# Nanobody design against a MoaD family protein

The target is a MoaD family protein from a Candidatus Bathyarchaeota archaeon.

Target sequence: MAKVQVKFLSGFKGAVRGRSAEISIAGGSTVEDLLKHLCDEFGEPLRSLIFKNGKSIVENLIIFVNGRNILTINGVKTVLRDGDQIILSTPVAGG

Starting nanobody, numbered sequentially along the chain: DVQLVESGGGLVQPGGSLRLSCAASESSFSSYIWAWYRQGPGEQRELVAVIDIDDDTAYADSVKGRFTISRDNAKNMVYLLMSNLRPEDTAVYYCNRVNNTPWGQGTQVTVSS

Co-folded model of the target and the binder:
Amino acid sequence: MAKVQVKFLSGFKGAVRGRSAEISIAGGSTVEDLLKHLCDEFGEPLRSLIFKNGKSIVENLIIFVNGRNILTINGVKTVLRDGDQIILSTPVAGG
Amino acid sequence: DVQLVESGGGLVQPGGSLRLSCAASESSFSSYIWAWYRQGPGEQRELVAVIDIDDDTAYADSVKGRFTISRDNAKNMVYLLMSNLRPEDTAVYYCNRVNNTPWGQGTQVTVSS
């Protein structure tokens, strides 16, 4: 098992109770796996922010792993490790 | 197309402070997420601090409690206040809106006795 820390910026603050969460995930999990886990744990406001039409991850989702934009690593297939720091944001302000 | 001019770097002793500035030619400045990054010798560019459209912030663990990102929407400026600087903070510092290219030239920060 790996424990990761997820910081949610303002586009997500209505969808989770705090600004951050510690998430336990299986070893070898990817960012995509983390996103699915978060949706299962926190439910519909978060799921709609992350997935378009319940199928595909929204294109403008902003994710940093340990200060690196996942687009410069392996995208949503980026492998996560114990102690990883995740910042999750969207460029669109909530109403 | 965004033009970015970073400034405020320099040589500083350990424990010192610097304030970096970023002037952005961006018509929708307040609608973007802005960030400071740094790149040390032989390393990849890494996030230092991010400020979103509601002024919520996040920091790399290595700088938390020592650095503060802010912005001035009226002046199209992003700032990084750096306190209690350490030798490992030595890097070229860059600002940009998140997921944007191209980059500015950056500003060098060197922390050395």
């Amino acid at each position: 098992m790996a424990k990761v820390q997820v910081k949610f910026l303002s586009g997500f603050k209505g969808a989770v109770r705090g600004r951050s969460a510690e998430i336990s995930i299986a070893g070898g999990s990817t960012v995509e796996d983390l996103l699915k886990h978060l949706c299962d744990e926190f439910g519909e406001p978060l799921r709609s922010l992350i997935f378009k039409n319940g199928k595909s991850i929204v294109e403008n989702l902003i994710i940093f792993v340990n200060g690196r934009n996942i687009l410069t690593i392996n995208g949503v297939k980026t492998v996560l490790r114990d102690g990883d720091q995740i910042i999750l944001s969207t460029p669109v302000a909530g109403g | 197309d965004v033009q970015l001019v970073e400034s405020g770097g320099g040589l500083v002793q350990p424990g010192g402070s610097l304030r970096l500035s970023c002037a952005a030619s961006e018509s929708s400045f307040s609608s973007y997420i802005w960030a400071w990054y740094r790149q040390g010798p032989g390393e990849q560019r890494e996030l230092v601090a991010v400020i979103d459209i509601d002024d919520d912030t996040a920091y790399a663990d290595s700088v938390k409690g020592r650095f503060t990102i802010s912005r001035d929407n009226a002046k199209n400026m992003v700032y990084l206040l750096m306190s209690n600087l350490r030798p490992e903070d030595t890097a070229v510092y860059y600002c940009n809106r998140v997921n944007n290219t191209p980059w500015g030239q950056g500003t060098q920060v060197t922390v050395s006795s």

All structures and binding effects described here are computed, and none is measured.

## The CDR loops around target S10 and R19

The first variant combines I33D in CDR1 with V98I in CDR3, and predicted affinity increases. Binder I33 only grazes the target, whereas D33 hydrogen-bonds to target S10 and S89, whose hydroxyls suit a carboxylate. I98 keeps the valine's hydrophobic contact with target I62 and F64. The pose also shifts: binder Y37 meets target F64 and binder D54 pairs with target K13, while some CDR2 packing is lost. Neither mutation can take sole credit, and both pass into the new parent.

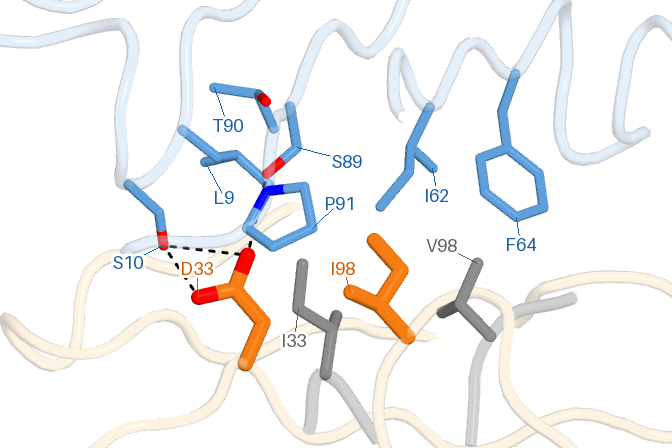
I33D and V98I near target S10, S89, I62 and F64, with old side chains in gray, new ones in orange and target residues in blue. Each close-up shows one of several predicted models, with close polar atoms joined by dashes; some don't hold up in repeat predictions, and the text doesn't count them.

Adding I53T and N100G is predicted to boost binding. In CDR2, I53 sits loosely beside target S10 and V92, while T53 hydrogen-bonds to S10 through both side chain and backbone, although binder D52 loses a bond to that serine. Position 100 has no stable contact either way, so the threonine is the likelier contributor. This variant becomes the parent.

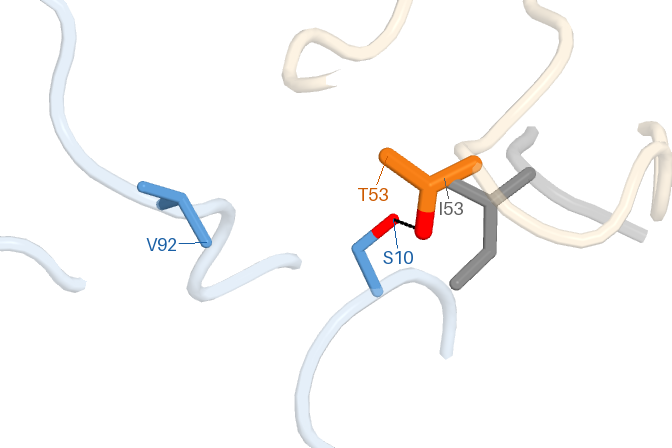
I53T beside target S10 and V92.

With T53R and D56K, predicted affinity decreases sharply. R53 trades the hydrogen bonds to target S10 for packing on V92. Binder D56 forms salt bridges with target K7 and R19, and lysine replaces them with a positive charge close to R19, probably a repulsive one. The parent is retained.

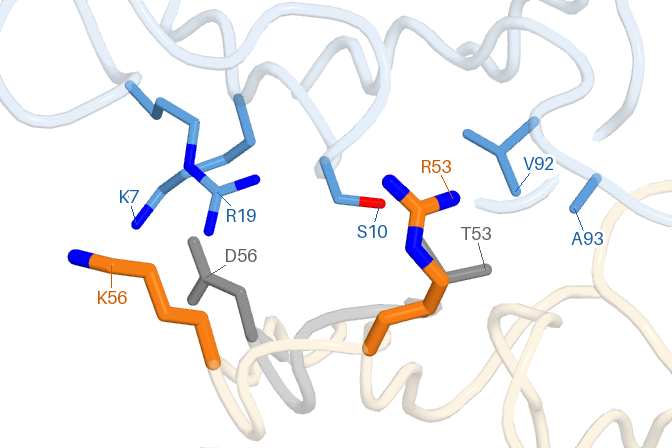
T53R and D56K near target K7, S10, R19 and V92.

D52Y, in CDR2, is expected to reduce affinity greatly. The parent's D52 forms a salt bridge with target R19, but the tyrosine variant cannot be placed reliably. The ring may be too bulky here, though there are no dependable contacts to confirm it.

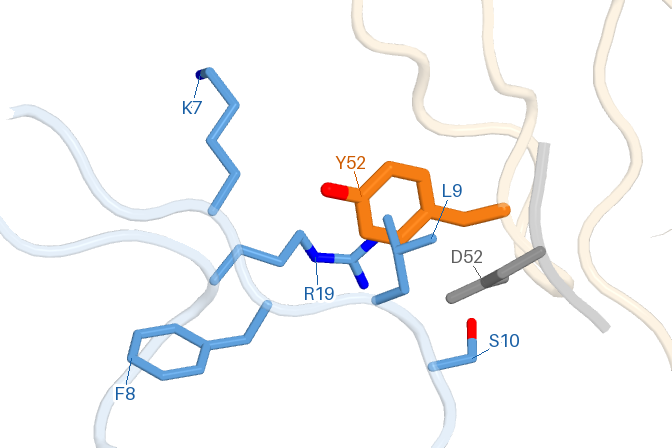
D52Y near target L9, S10 and R19.

The pair D33N and R97Q is inferior by the score. N33 still hydrogen-bonds to target S10 and S89, and Q97 in CDR3 gives up only a marginal contact with target G94 and G95. However, binder T53 loses its bonds to S10, suggesting that the polar network is sensitive to nearby changes.

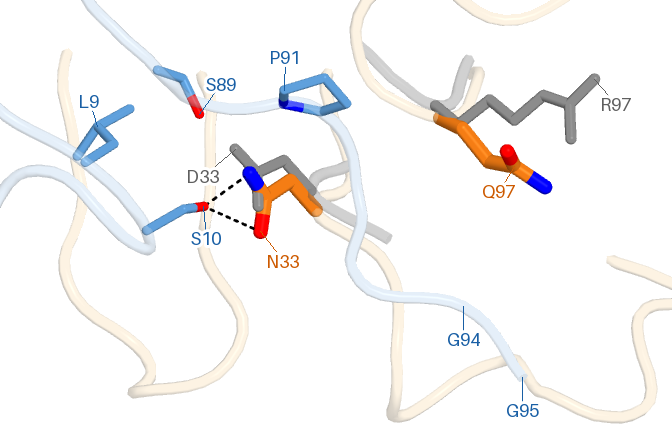
D33N and R97Q with target S10, S89, G94 and G95.

When D56E accompanies I98Y, the modelled interface deteriorates badly. The longer E56 keeps the salt bridge to target K7 but loses the one to R19. Y98 still packs on target I62 and F64 and also reaches S89. Either the altered reach of the acid or the bulk of the ring could be responsible.

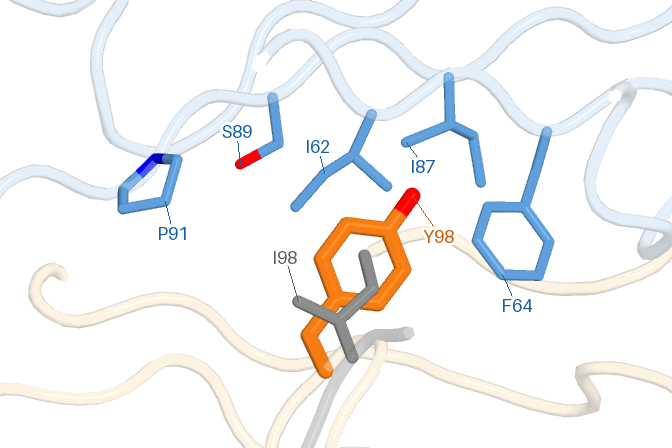
I98Y against target I62, F64 and S89.

## CDR3 and CDR1 along the I62 and S89 surface

N99D leaves predicted affinity about the same. The aspartate keeps the packing on target I62 and drops the hydrogen bond to target N69, so that bond appears dispensable. The parent keeps N99.

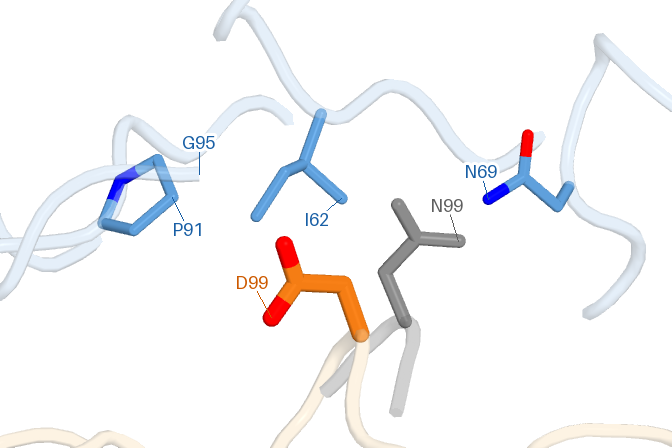
N99D near target I62 and N69.

D33T with D56S is predicted to diminish binding severely. T33 bonds to target S10 but not S89, and S56 offers target R19 a hydrogen bond in place of the salt bridges to K7 and R19. Binder T53 also loses its bonds to S10. Small hydroxyl side chains seem unable to replace both acids at once.

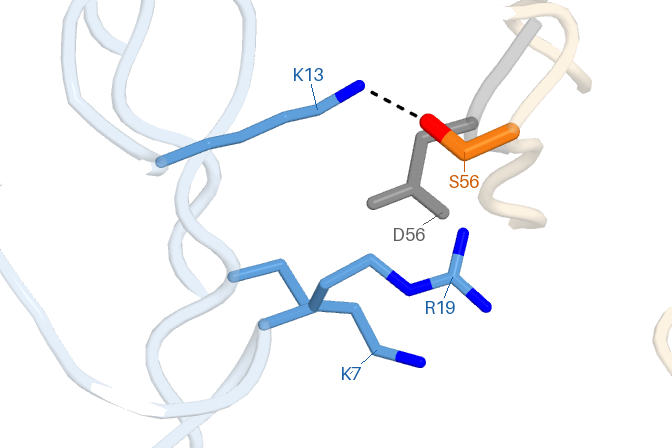
D56S near target K7, K13 and R19.

Combining D33E and N99D is expected to reduce affinity. E33 retains hydrogen bonds to target S10 and S89, but binder T53 again loses its own, and D99 lets go of target N69 and barely reaches I62. Since N99D is neutral alone, the glutamate is the likelier cause, which suggests that length matters at position 33 even when charge is preserved.

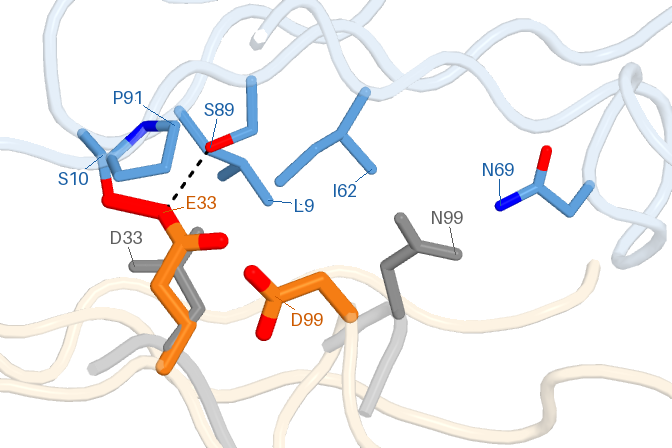
D33E and N99D with target S10, S89, I62 and N69.

Predicted affinity decreases with R97Y and I98F. Y97 finds no lasting partner, while F98 extends the packing from target I62 and F64 to I87 and S89. Elsewhere, binder D61 releases target Q85 and binder T53 loses its backbone bond to target S10. The ring may gain local contact at the expense of the overall fit.

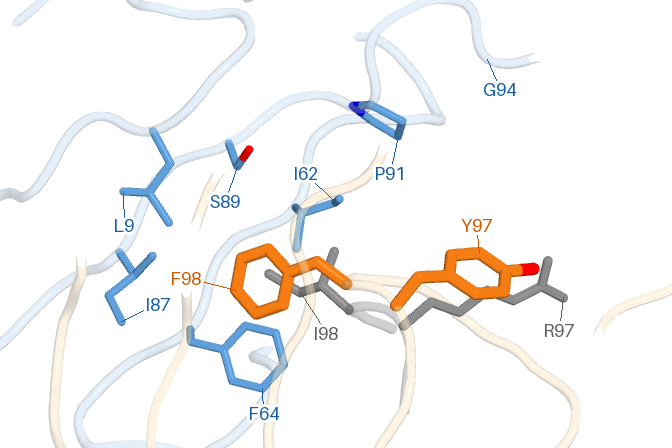
R97Y and I98F near target I62, F64, I87, S89 and G94.

S31Q, in CDR1, has no appreciable effect on predicted binding and is not kept. Both side chains merely brush target V92, consistent with a position at the rim of the interface.

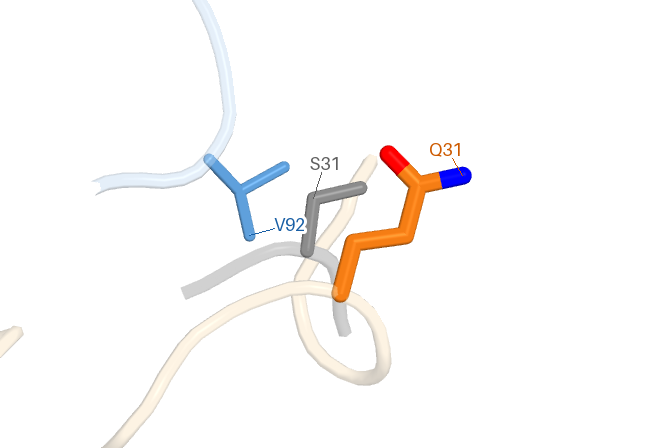
S31Q beside target V92.

## CDR2 and its neighbors along target K7 to S10

With D52T, the modelled interface improves. Position 52 exchanges its salt bridge to target R19 for packing on target L9, a leucine that suits threonine's methyl group. Binder D33 loses target S89 but engages S10 more closely, including its backbone. Framework Q44 gains a hydrogen bond to target T72, while binder A58 leaves target I87. The charge at 52 is apparently expendable, perhaps because neighboring acids can serve R19. This variant is the new parent.

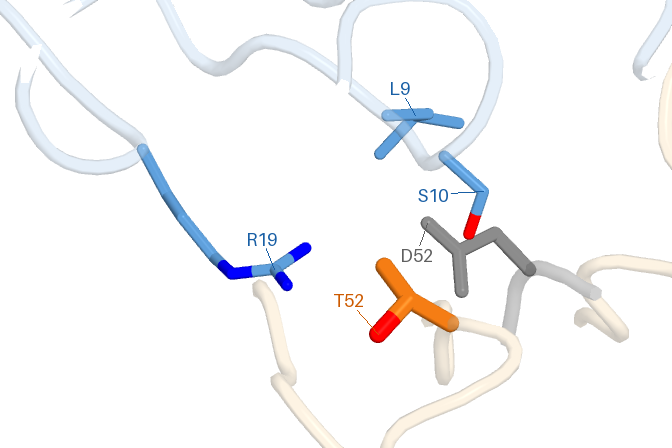
D52T with target L9, S10 and R19.

Y32H together with D56A is far inferior by the score. H32 loses only a faint contact with target G95, but A56 abandons both the salt bridge to target K7 and the packing on R19. The pose shifts, and binder T57 and A58 also detach from K7. D56 may therefore help hold this stretch of CDR2 in place.

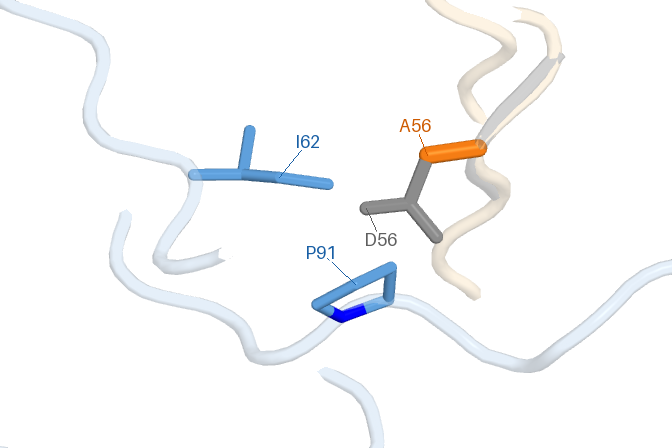
D56A with target I62 and P91, the old binder laid onto the new pose.

Predicted affinity is essentially unchanged by S28A. This CDR1 position makes no consistent target contact as either residue, and the parent keeps its serine.

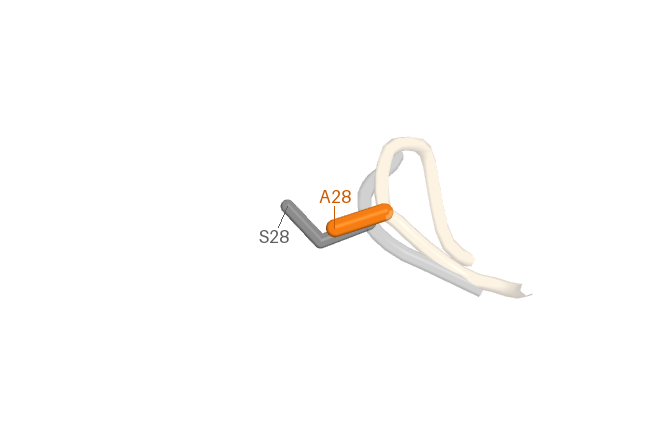
S28A, with no target residue close enough to be drawn.

T52I and N99I together are expected to reduce affinity substantially. I52 keeps target L9 and also presses on R19, which binder D56 no longer packs against. I99 adds target P91 to its contact with I62. Crowding near R19 is a plausible cause and would fit the D52Y result, but the effect of N99I cannot be separated.

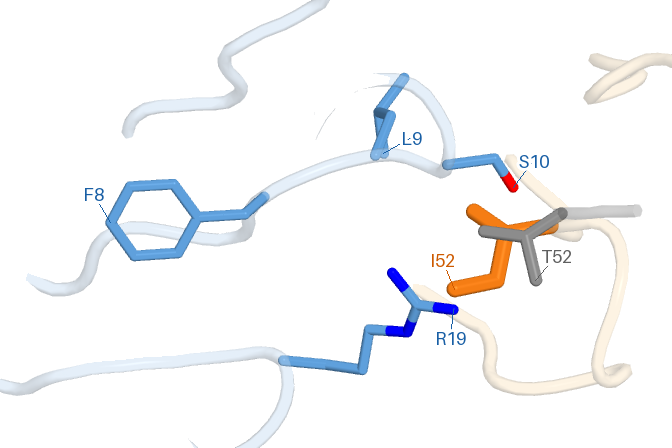
T52I near target L9, S10 and R19.

D33P with Y59W is predicted to diminish binding greatly, and no trustworthy pose emerges. Proline cannot supply the side-chain hydrogen bonds that D33 makes to target S10. Tryptophan adds bulk where binder Y59 only skims target Q85. Without a pose, either explanation is tentative.

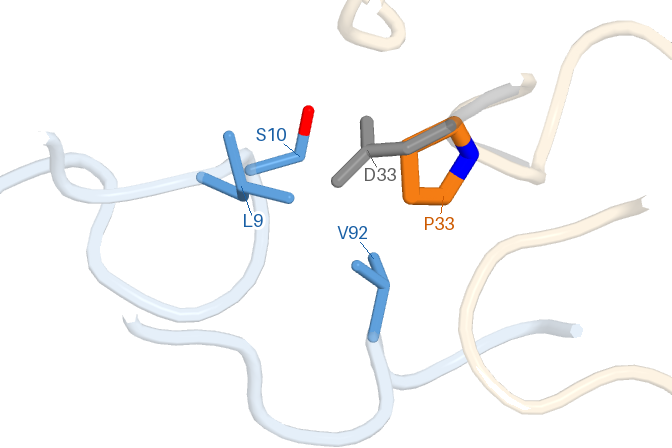
D33P near target L9, S10 and V92, the variant laid onto the parent's pose.

## The CDR rim and the contacts at L9 and S10

S31L plus N99D is level with the parent by the score. L31 loses a marginal contact with target V92, and position 99 moves its packing from target I62 to P91. Both positions again tolerate these kinds of change, and neither mutation is kept.

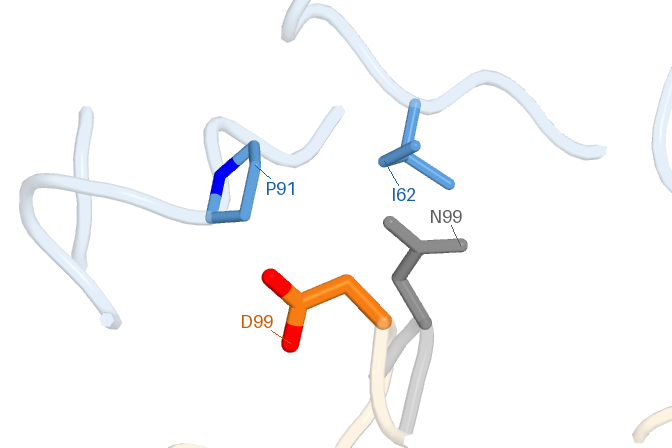
N99D near target I62 and P91.

The modelled interface deteriorates markedly with D54L and I98V. Leucine removes the salt bridge between binder D54 and target R19 and only grazes K13. The shorter V98 keeps target L9 but loses I62, and binder D61 loses packing and a backbone bond at target Q85. Both the lost charge pair and the reduced packing may contribute.

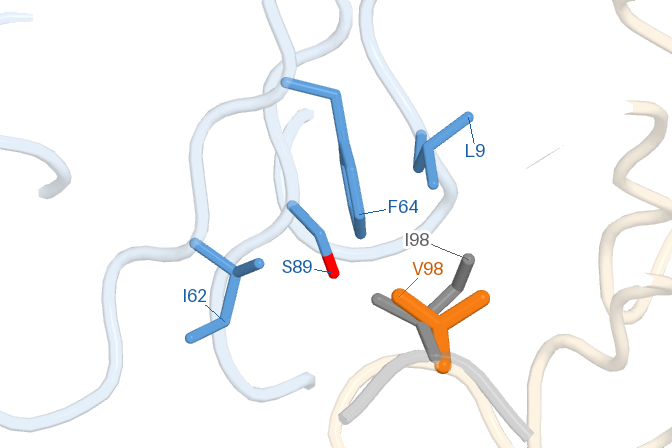
I98V with target L9, I62 and F64.

For D33M with A58Q, predicted affinity decreases steeply and the pose is uncertain. Methionine lacks the carboxylate that binds target S10, and glutamine may crowd target K7, against which A58 packs. With no reliable structure, these remain inferences.

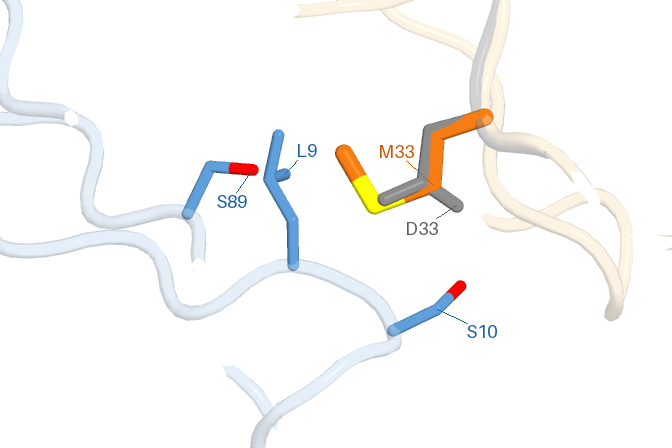
D33M near target L9, S10 and S89, the variant laid onto the parent's pose.

## The interface as a whole

The best design is the D52T variant, which carries I33D, D52T, I53T, V98I and N100G. It has a confidently modelled interface and is predicted to bind far better than the starting nanobody.

Final sequence: DVQLVESGGGLVQPGGSLRLSCAASESSFSSYDWAWYRQGPGEQRELVAVITTDDDTAYADSVKGRFTISRDNAKNMVYLLMSNLRPEDTAVYYCNRINGTPWGQGTQVTVSS

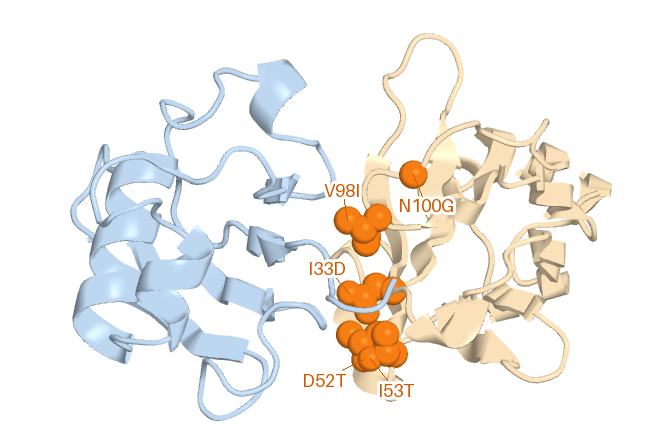
The final complex, with the target in pale blue, the binder in pale orange and side chains that differ from the start as orange spheres.

The predictions favor short polar side chains around target S10, supplied by binder D33 and T53. They also favor aspartates at binder 54 and 56, facing target R19 and K7. Every variant replacing D33, T53, D54 or D56 fares worse, although each carries a second mutation.

At the hydrophobic patch of target L9, I62 and F64, the predictions prefer moderate size: threonine at binder 52 and isoleucine at 98, supported by V50, Y37 and L47. The framework adds polar contacts, with Q44 bonding to target R68 and T72, the L47 backbone to target G67, and D61 to target Q85. These framework positions are untested by mutation.

Binder positions 28 and 31 appear tolerant, and 99 accepts asparagine or aspartate. The predictions argue against positive charge near target K7 and R19, aromatic rings at binder 52 or 98, and changes that break the hydrogen bonds to target S10.